Student: The target is a Fido domain-containing protein from the FCB group, with this sequence: MKNEIQYISFDEVLIVYQKTIEKSGGGFSGIRDKGGIESALNFIQNDLYYPDFIAKLSYLVFRFCSGHFFNDGNKRIALTLGVYFLHKNGHYWASVQFMQRMEAIVYHIAASHIGNDLLHRIIHCIVDCQDFEESLQIKIAHAMAKGELYDETE

The binder starts as: SEFEENREKVLTEEGREEFIADFRQDAREFVDRIAADPDEGGWEGPDVEADKQLLVDFLAHPFEEKMRALPTGDDGSEKTEAEIREAFDEIFGN

A model of the two together, with the target as the first chain:
């Protein structure tokens, strides 16, 4: 009963897009890759690749941060969808942790400084409402330090 | 823990509404923060507060639906409270 994951629909992504980015009603001029969005929302449901909620949330955040689905606002939309996915599935306390801790993380996902494995570890701690262990804190700090160097060269 | 505290709050209708209000406040603070993010262009204009509120409502809707699905009854009996706690655990627990 509680194991049935409530997934985000394409219509819900459009609602988030309209409320966060696009002011003109019904227009999708800022959506760069509709097919990529639809593919991600379908593939997240594949339990062979994403066997549990943590894997699925990690995939959702990663894809919307790095997939270039929108002309602008990809990080904002990814954060909002992550929060919404948590809320749909009853993870209220994890969503508070996510809202507080993920903004800086998604910046570095989009810049390719934080990859899938590190993101999965971060999301695991957030969903379990645990502090980052020292070893994880060090890895995050190193990834963010790389971002500072890359931002200077870009 | 917040899980255990909220578990006890939802035994009454007043506690449920308080839990919902707390959640909406957390969502509002999040929306305020992401709307102000200079890297993605801040939200500006005469309608910005209404747009923020619509996003808060959207984010809160699934949580509110689950809260309203909890068993009703506030007679204080051990049986009723156990039923409510069991439903809460099923919806929000690991």
């Amino acid at each position: 009963m509680k194991n049935e994951i409530q997934y985000i629909s394409f219509d819900e992504v459009l609602i988030v897009y309209q409320k966060t980015i696009e002011k003109s009603g019904g227009g999708f001029s800022g959506i760069r890759d509709k097919g990529g969005i639809e593919s991600a929302l379908n593939f997240i449901q594949n339990d062979l690749y994403y066997p549990d909620f943590i894997a699925k949330l990690s995939y959702l955040v990663f894809r919307f941060c790095s997939g270039h689905f929108f002309n602008d606002g990809n990080k904002r939309i990814a954060l909002t969808l992550g929060v919404y996915f948590l809320h749909k599935n009853g993870h209220y306390w994890a969503s508070v942790q996510f809202m507080q801790r993920m903004e800086a993380i998604v910046y570095h996902i989009a810049a390719s400084h934080i990859g899938n494995d590190l993101l999965h570890r971060i999301i695991h701690c957030i969903v379990d409402c645990q502090d980052f262990e020292e070893s994880l804190q060090i890895k995050i700090a190193h990834a963010m330090a790389k971002g500072e160097l890359y931002d200077e060269t870009e | 823990s917040e899980f255990e505290e909220n578990r006890e709050k939802v035994l009454t209708e007043e506690g449920r509404e308080e839990f919902i209000a707390d959640f909406r406040q957390d969502a509002r603070e999040f929306v305020d923060r992401i709307a102000a993010d200079p890297d993605e262009g801040g939200w500006e204009g005469p309608d910005v507060e209404a747009d923020k509120q619509l996003l808060v409502d959207f984010l809160a809707h699934p949580f509110e639906e689950k809260m309203r699905a909890l068993p009703t009854g506030d007679d204080g009996s051990e049986k009723t409270e156990a039923e409510i706690r069991e439903a809460f655990d099923e919806i929000f627990g690991n």

Every structure and outcome here is a computed prediction, with nothing measured.

The first candidate is Asp26Phe/Ile34Glu/Glu40Tyr. Binder Asp26 grazes target Val96 and Met99, Ile34 rests on target Arg76, and Glu40, in a loop, forms salt bridges with target Lys75 and Arg76. Is this harmful or helpful?

Tutor: Very harmful, by prediction, so the start remains the working design. No reliable complex emerges. Losing the salt bridges could matter, but the mutations' effects can't be separated.

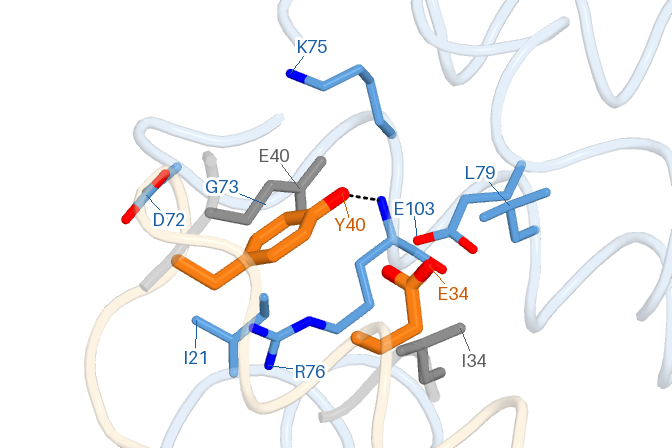
Glu40Tyr and Ile34Glu near target Lys75, Arg76 and Leu79, with old side chains gray, new ones orange and target residues blue. Throughout, dashed lines are the polar contacts of just the one model drawn; the text goes by what most predictions agree on, which may be fewer bonds.

Student: How does Asp26Lys/Ile34Glu/Leu59Phe compare with the working design? Binder Leu59, in helix 3, sits against target Val83 and Tyr84.

Tutor: It is predicted to fall far short, with no dependable placement. Both candidates so far put a charge at nonpolar Ile34, which makes that mutation a suspect, though it isn't tested alone.

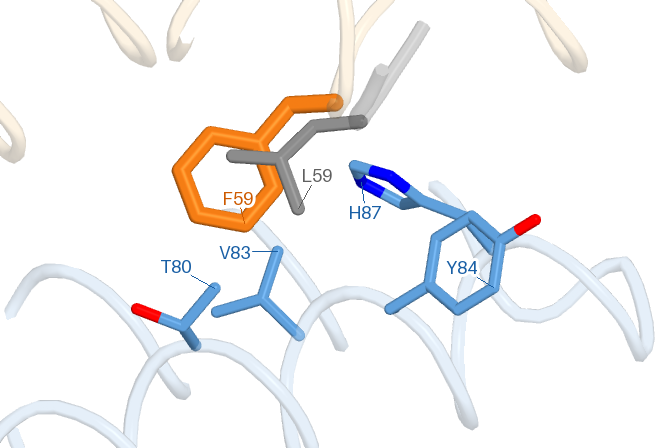
Leu59Phe beside target Thr80, Val83, Tyr84 and His87.

Student: In the binder's loop, Glu40 and the Gly41 backbone both hydrogen-bond to target Arg76. Binder Phe58 covers target Ile15, Val16, Lys19 and Tyr84. Can I order Glu40Arg/Gly41Gln/Phe58Ile without worrying about losing binding?

Tutor: No, predicted binding drops sharply, and the pose is uncertain. Arginine may be repelled by target Lys75 and Arg76, glutamine may restrict the loop, and isoleucine offers less surface than the ring.

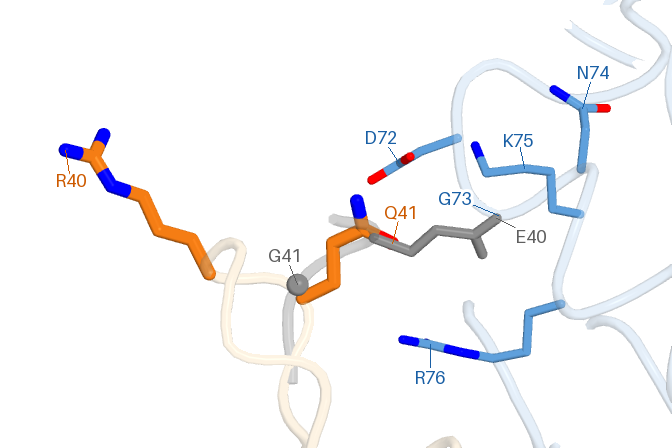
Glu40Arg and Gly41Gln laid onto the earlier pose, near target Asp72, Lys75 and Arg76.

Student: Is Leu59Gln/Ile91Tyr/Phe92Asn better, worse or the same? Besides Leu59, it changes binder helix 4, where Ile91 skims target Gly90 and Phe92 skims target Trp93.

Tutor: Much worse in the model, with no trustworthy contacts to read. Polar glutamine plausibly suits the patch at target Val83 and Tyr84 poorly, though the other mutations may contribute.

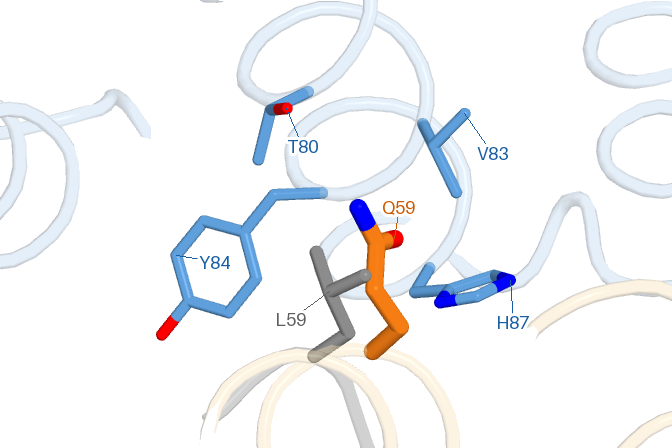
Leu59Gln with target Thr80, Val83, Tyr84 and His87.

Student: Binder Phe3 leans on target Trp93, and binder Asp37 lies near the similarly charged target Glu103. Does Phe3Asn/Asp37Thr/Glu40Arg harm or help the complex?

Tutor: It harms the predicted complex. All three new side chains make only faint contact, the salt bridges at position 40 vanish, and binder Asp39 ends up near target Asp72. The charge reversal probably outweighs any relief from removing Asp37.

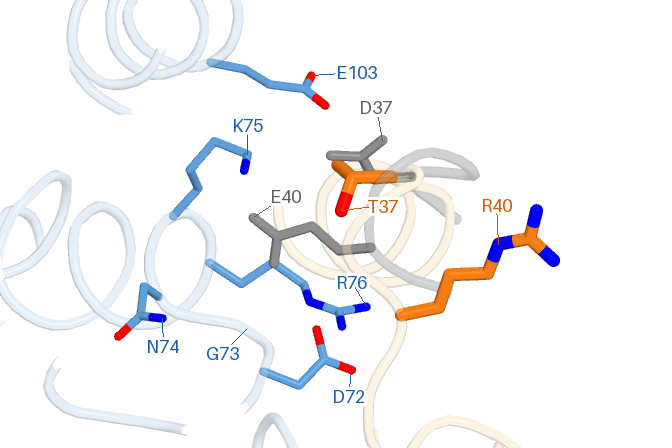
Glu40Arg and Asp37Thr near target Asp72, Lys75, Arg76 and Glu103.

Student: How does Leu59Tyr compare, changing only the leucine that meets target Val83 and Tyr84?

Tutor: Its predicted affinity falls short of the working design's. The tyrosine hydrogen-bonds to target Thr80 and reaches Met99, but the binder shifts, separating its Phe23 from target His87 and its Phe30 from target Val83. The ring seems too bulky for the original fit.

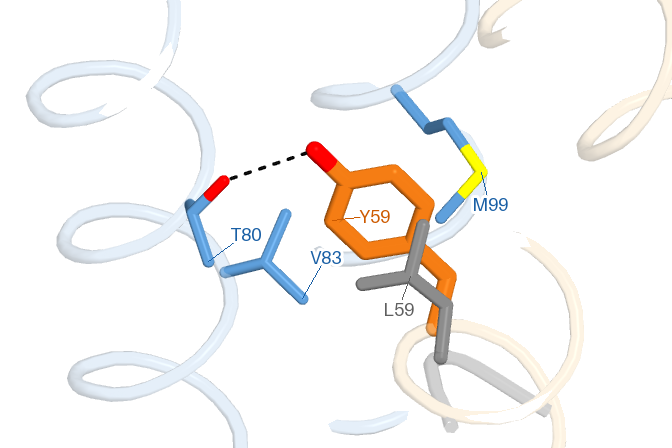
Leu59Tyr by target Thr80, Val83 and Met99, with the old binder laid onto the new pose.

Student: Could I order Ile34Phe/Glu44Gln/Leu55Val and expect to keep binding? In the binder, Ile34 touches target Arg76, Glu44 has no regular partner, and Leu55 meets target Lys19 and Thr20.

Tutor: No, binding is expected to drop, and no clear pose forms. Phenylalanine might crowd target Arg76 while the shorter valine leaves a gap, but that is conjecture.

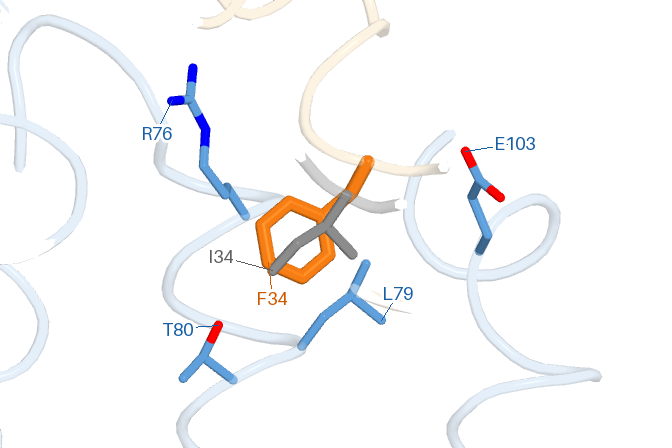
Ile34Phe among target Arg76, Leu79, Thr80 and Glu103.

Student: Is Glu40Ser/Leu59Lys/Lys66Met better, worse or the same? It changes the binder's salt-bridging glutamate, its leucine against target Val83, and a lysine with no steady contact.

Tutor: Far worse, as computed, and the binder can't be placed with confidence. Removing the loop's acid while putting a charge against a nonpolar patch probably weakens two anchors at once.

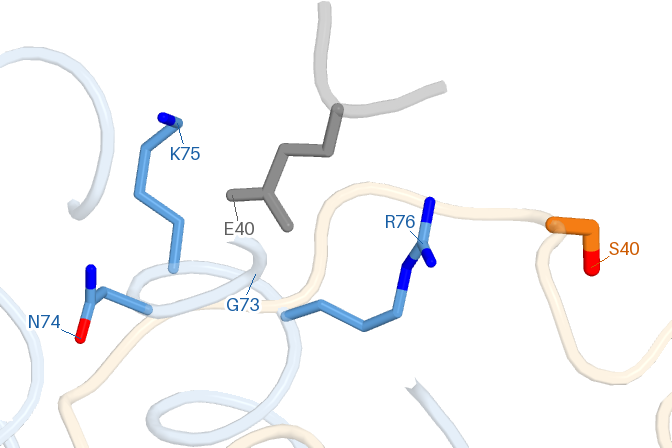
Glu40Ser laid onto the earlier pose, beside target Gly73, Asn74, Lys75 and Arg76.

Student: Ala27, in binder helix 2, only just reaches target Met99. Is Ala27Ile harmful or helpful?

Tutor: Very helpful in the prediction, and it becomes the working design. Isoleucine nestles against target His87 and Met99, and binder Leu59 gains contact with target Thr80. The larger side chain likely fills space that alanine leaves empty, outweighing binder Glu40's lost salt bridge to target Arg76.

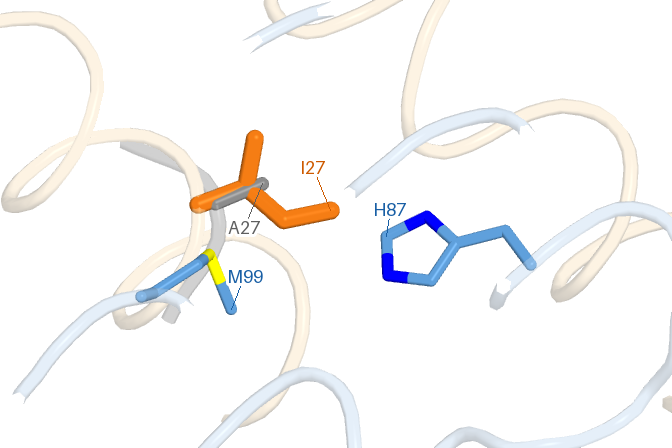
Ala27Ile with target His87 and Met99.

Student: How does Glu40Asp/Trp43Phe/Pro62Asp compare with that design? Binder Glu40 still pairs with target Lys75, Trp43 lies on target Lys19 and Thr20, and Pro62 meets target Tyr84, His87 and Lys88.

Tutor: It matches closely in predicted affinity and isn't kept. Asp40 hydrogen-bonds to target Gly73's backbone, Phe43 touches target Thr20, Lys23 and Arg76, and Asp62 hydrogen-bonds to target Tyr92. The loop stays acidic and aromatic, and the new contacts may offset the lost ones.

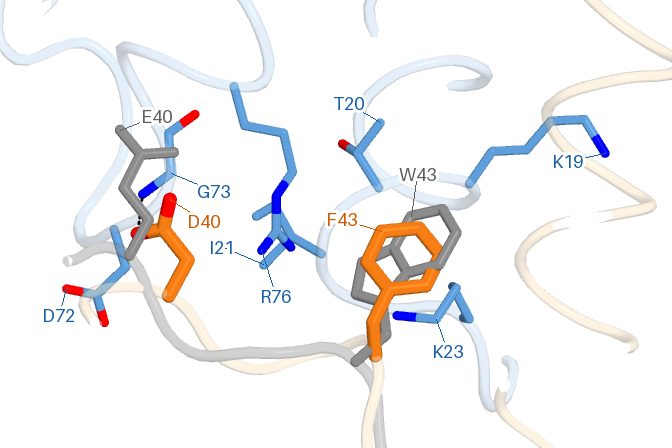
Glu40Asp and Trp43Phe near target Thr20, Lys23, Gly73 and Arg76.

Student: Phe30, in binder helix 2, sits among target Leu79, Thr80, Val83 and Met99. Can I order Phe30Gln without risking binding?

Tutor: No, modelled binding falls steeply. Of those partners, glutamine keeps only Met99, adding a hydrogen bond to its backbone. The binder shifts, pulling its Phe23 and Ile27 off target His87. A polar bond apparently can't replace a ring in this hydrophobic patch.

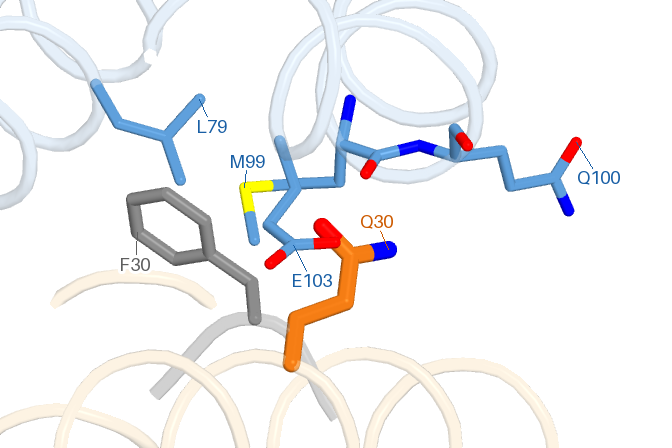
Phe30Gln near target Leu79, Met99, Gln100 and Glu103, with the old binder laid onto the new pose.

Student: Asp37Leu removes the binder's negative charge beside target Glu103. Better, worse or the same?

Tutor: About the same by prediction, so Asp37 stays. Leucine contacts target Arg76, Glu103 and Tyr107, and binder Pro38 also meets that tyrosine. These contacts don't explain why nothing is gained.

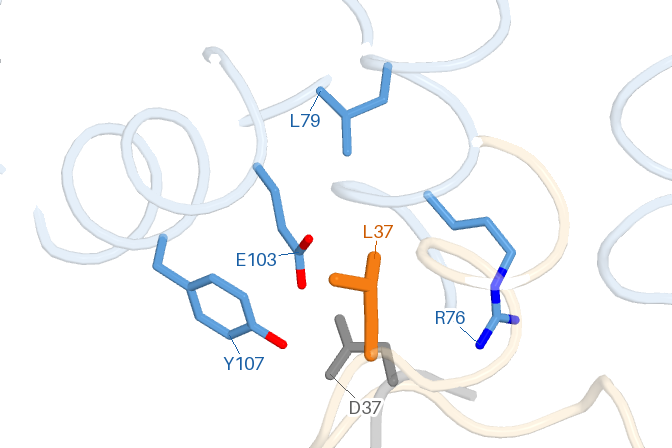
Asp37Leu with target Arg76, Leu79, Glu103 and Tyr107.

Student: Glu2, in binder helix 1, lies against target Trp93. Does Glu2Trp harm or help?

Tutor: Neither; it is computed to be roughly neutral and is set aside. Tryptophan touches both target Tyr92 and Trp93, but extra bulk so near the chain's end may add little.

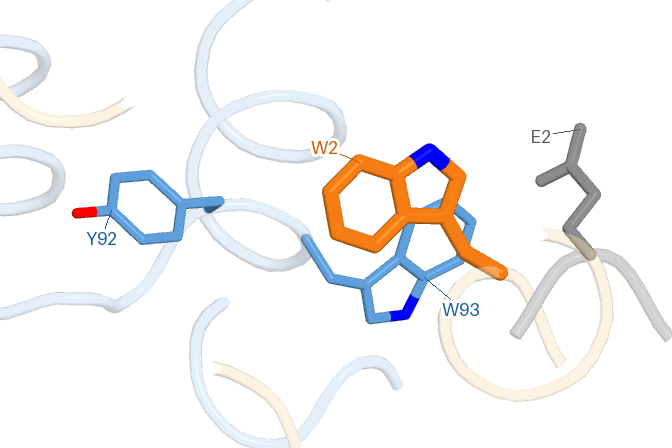
Glu2Trp beside target Tyr92 and Trp93.

Student: How does Glu2Leu/Leu54Asp/Phe88Tyr compare? Along with that glutamate, it changes binder Leu54, which rests on target Lys19, and binder Phe88, which has no consistent contact.

Tutor: It is predicted to outperform the working design, and replaces it. Asp54 forms a salt bridge with target Lys19. Leu2 stays on target Trp93, which binder Tyr88 now brushes and binder Phe92 settles against, while binder Trp43 loses some contacts. The charge pair and added packing could both help, but no mutation can be credited alone.

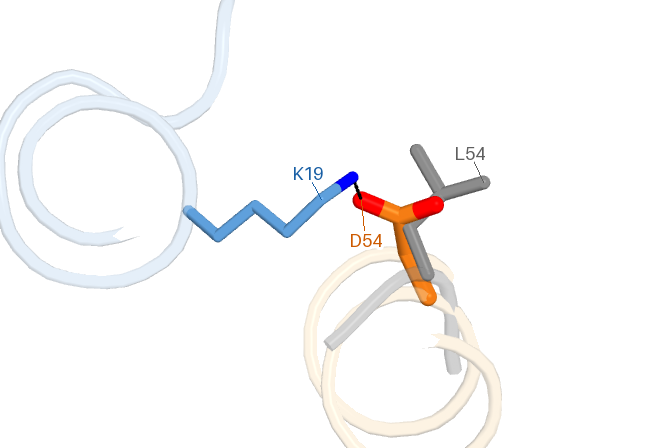
Leu54Asp with target Lys19.

Student: Asp51, in binder helix 3, touches target Lys23. Can I order Asp51Arg without losing binding?

Tutor: Yes, predicted binding holds steady, though the mutation isn't carried forward. Arginine only skims the target from Lys19 to Glu22, and binder Trp43 trades contact with target Lys23 for a hydrogen bond to target Thr20's backbone. Charge here seems to matter little.

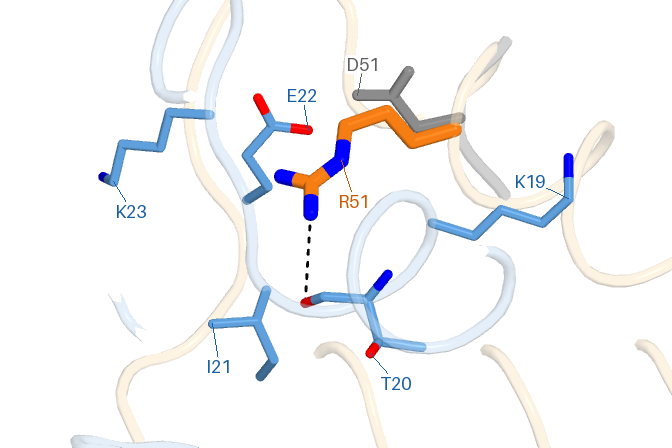
Asp51Arg alongside the target stretch from Lys19 to Lys23.

Student: Is Phe30Tyr/Leu59Phe/Phe92Tyr better, worse or the same? Binder Phe30 and Leu59 share target Thr80 and Val83, while binder Phe92 lies on target Tyr92 and Trp93.

Tutor: Worse in the prediction, so the working design stands. Tyr30 hydrogen-bonds to target Thr80 but leaves Val83. Phe59 keeps the leucine's neighbours, and the binder's new Tyr92 loses target Trp93. Binder Ile27 also parts from target His87, suggesting that added bulk disturbs the central packing.

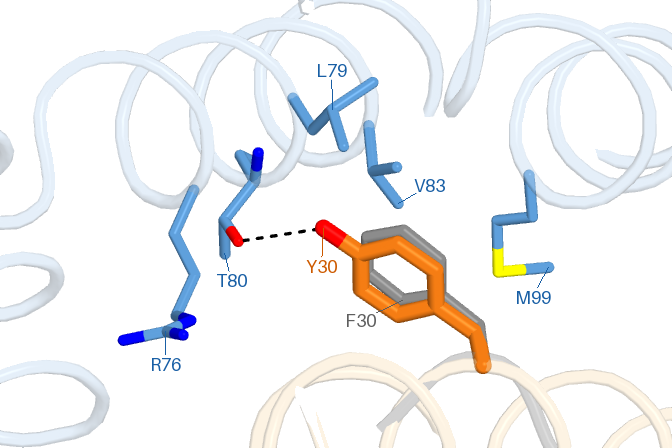
Phe30Tyr among target Leu79, Thr80, Val83 and Met99.

Student: Which design comes out best overall?

Tutor: The one carrying Glu2Leu/Ala27Ile/Leu54Asp/Phe88Tyr, predicted to be far better than the start, with a confidently modelled interface: SLFEENREKVLTEEGREEFIADFRQDIREFVDRIAADPDEGGWEGPDVEADKQDLVDFLAHPFEEKMRALPTGDDGSEKTEAEIREAYDEIFGN

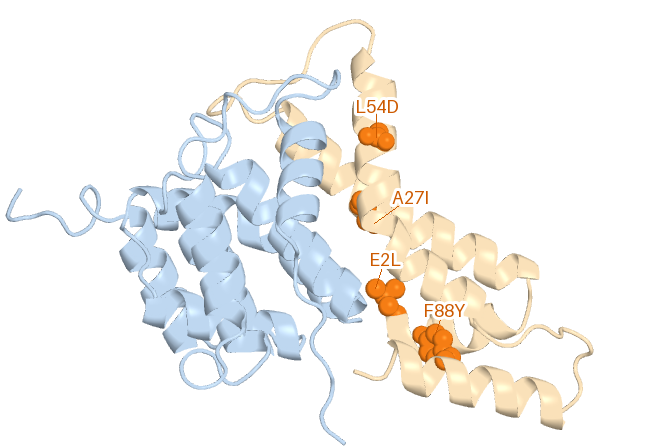
The whole final complex, with the target pale blue, the binder pale orange and side chains that differ from the start as orange spheres.

Student: What does this target want from a binder?

Tutor: The predictions favor closely fitted hydrophobic side chains against target Leu79, Val83, Tyr84, His87 and Met99. Single mutations give the clearest evidence: isoleucine over alanine at binder position 27, phenylalanine over glutamine at 30, and leucine over tyrosine at 59.

Around that centre, they favor an acid at binder position 40 near target Lys75 and Arg76, and possibly an acid at 54 facing target Lys19 and nonpolar packing around target Trp93. These preferences come from combined mutations, so they are less certain. Binder positions 2, 37 and 51 tolerate quite different side chains.

The predictions argue against polar or oversized replacements at binder positions 30 and 59 and, more tentatively, against removing the acid at 40 or putting charge or bulk at 34. A new hydrogen bond is a poor trade here when it comes at the expense of the central packing.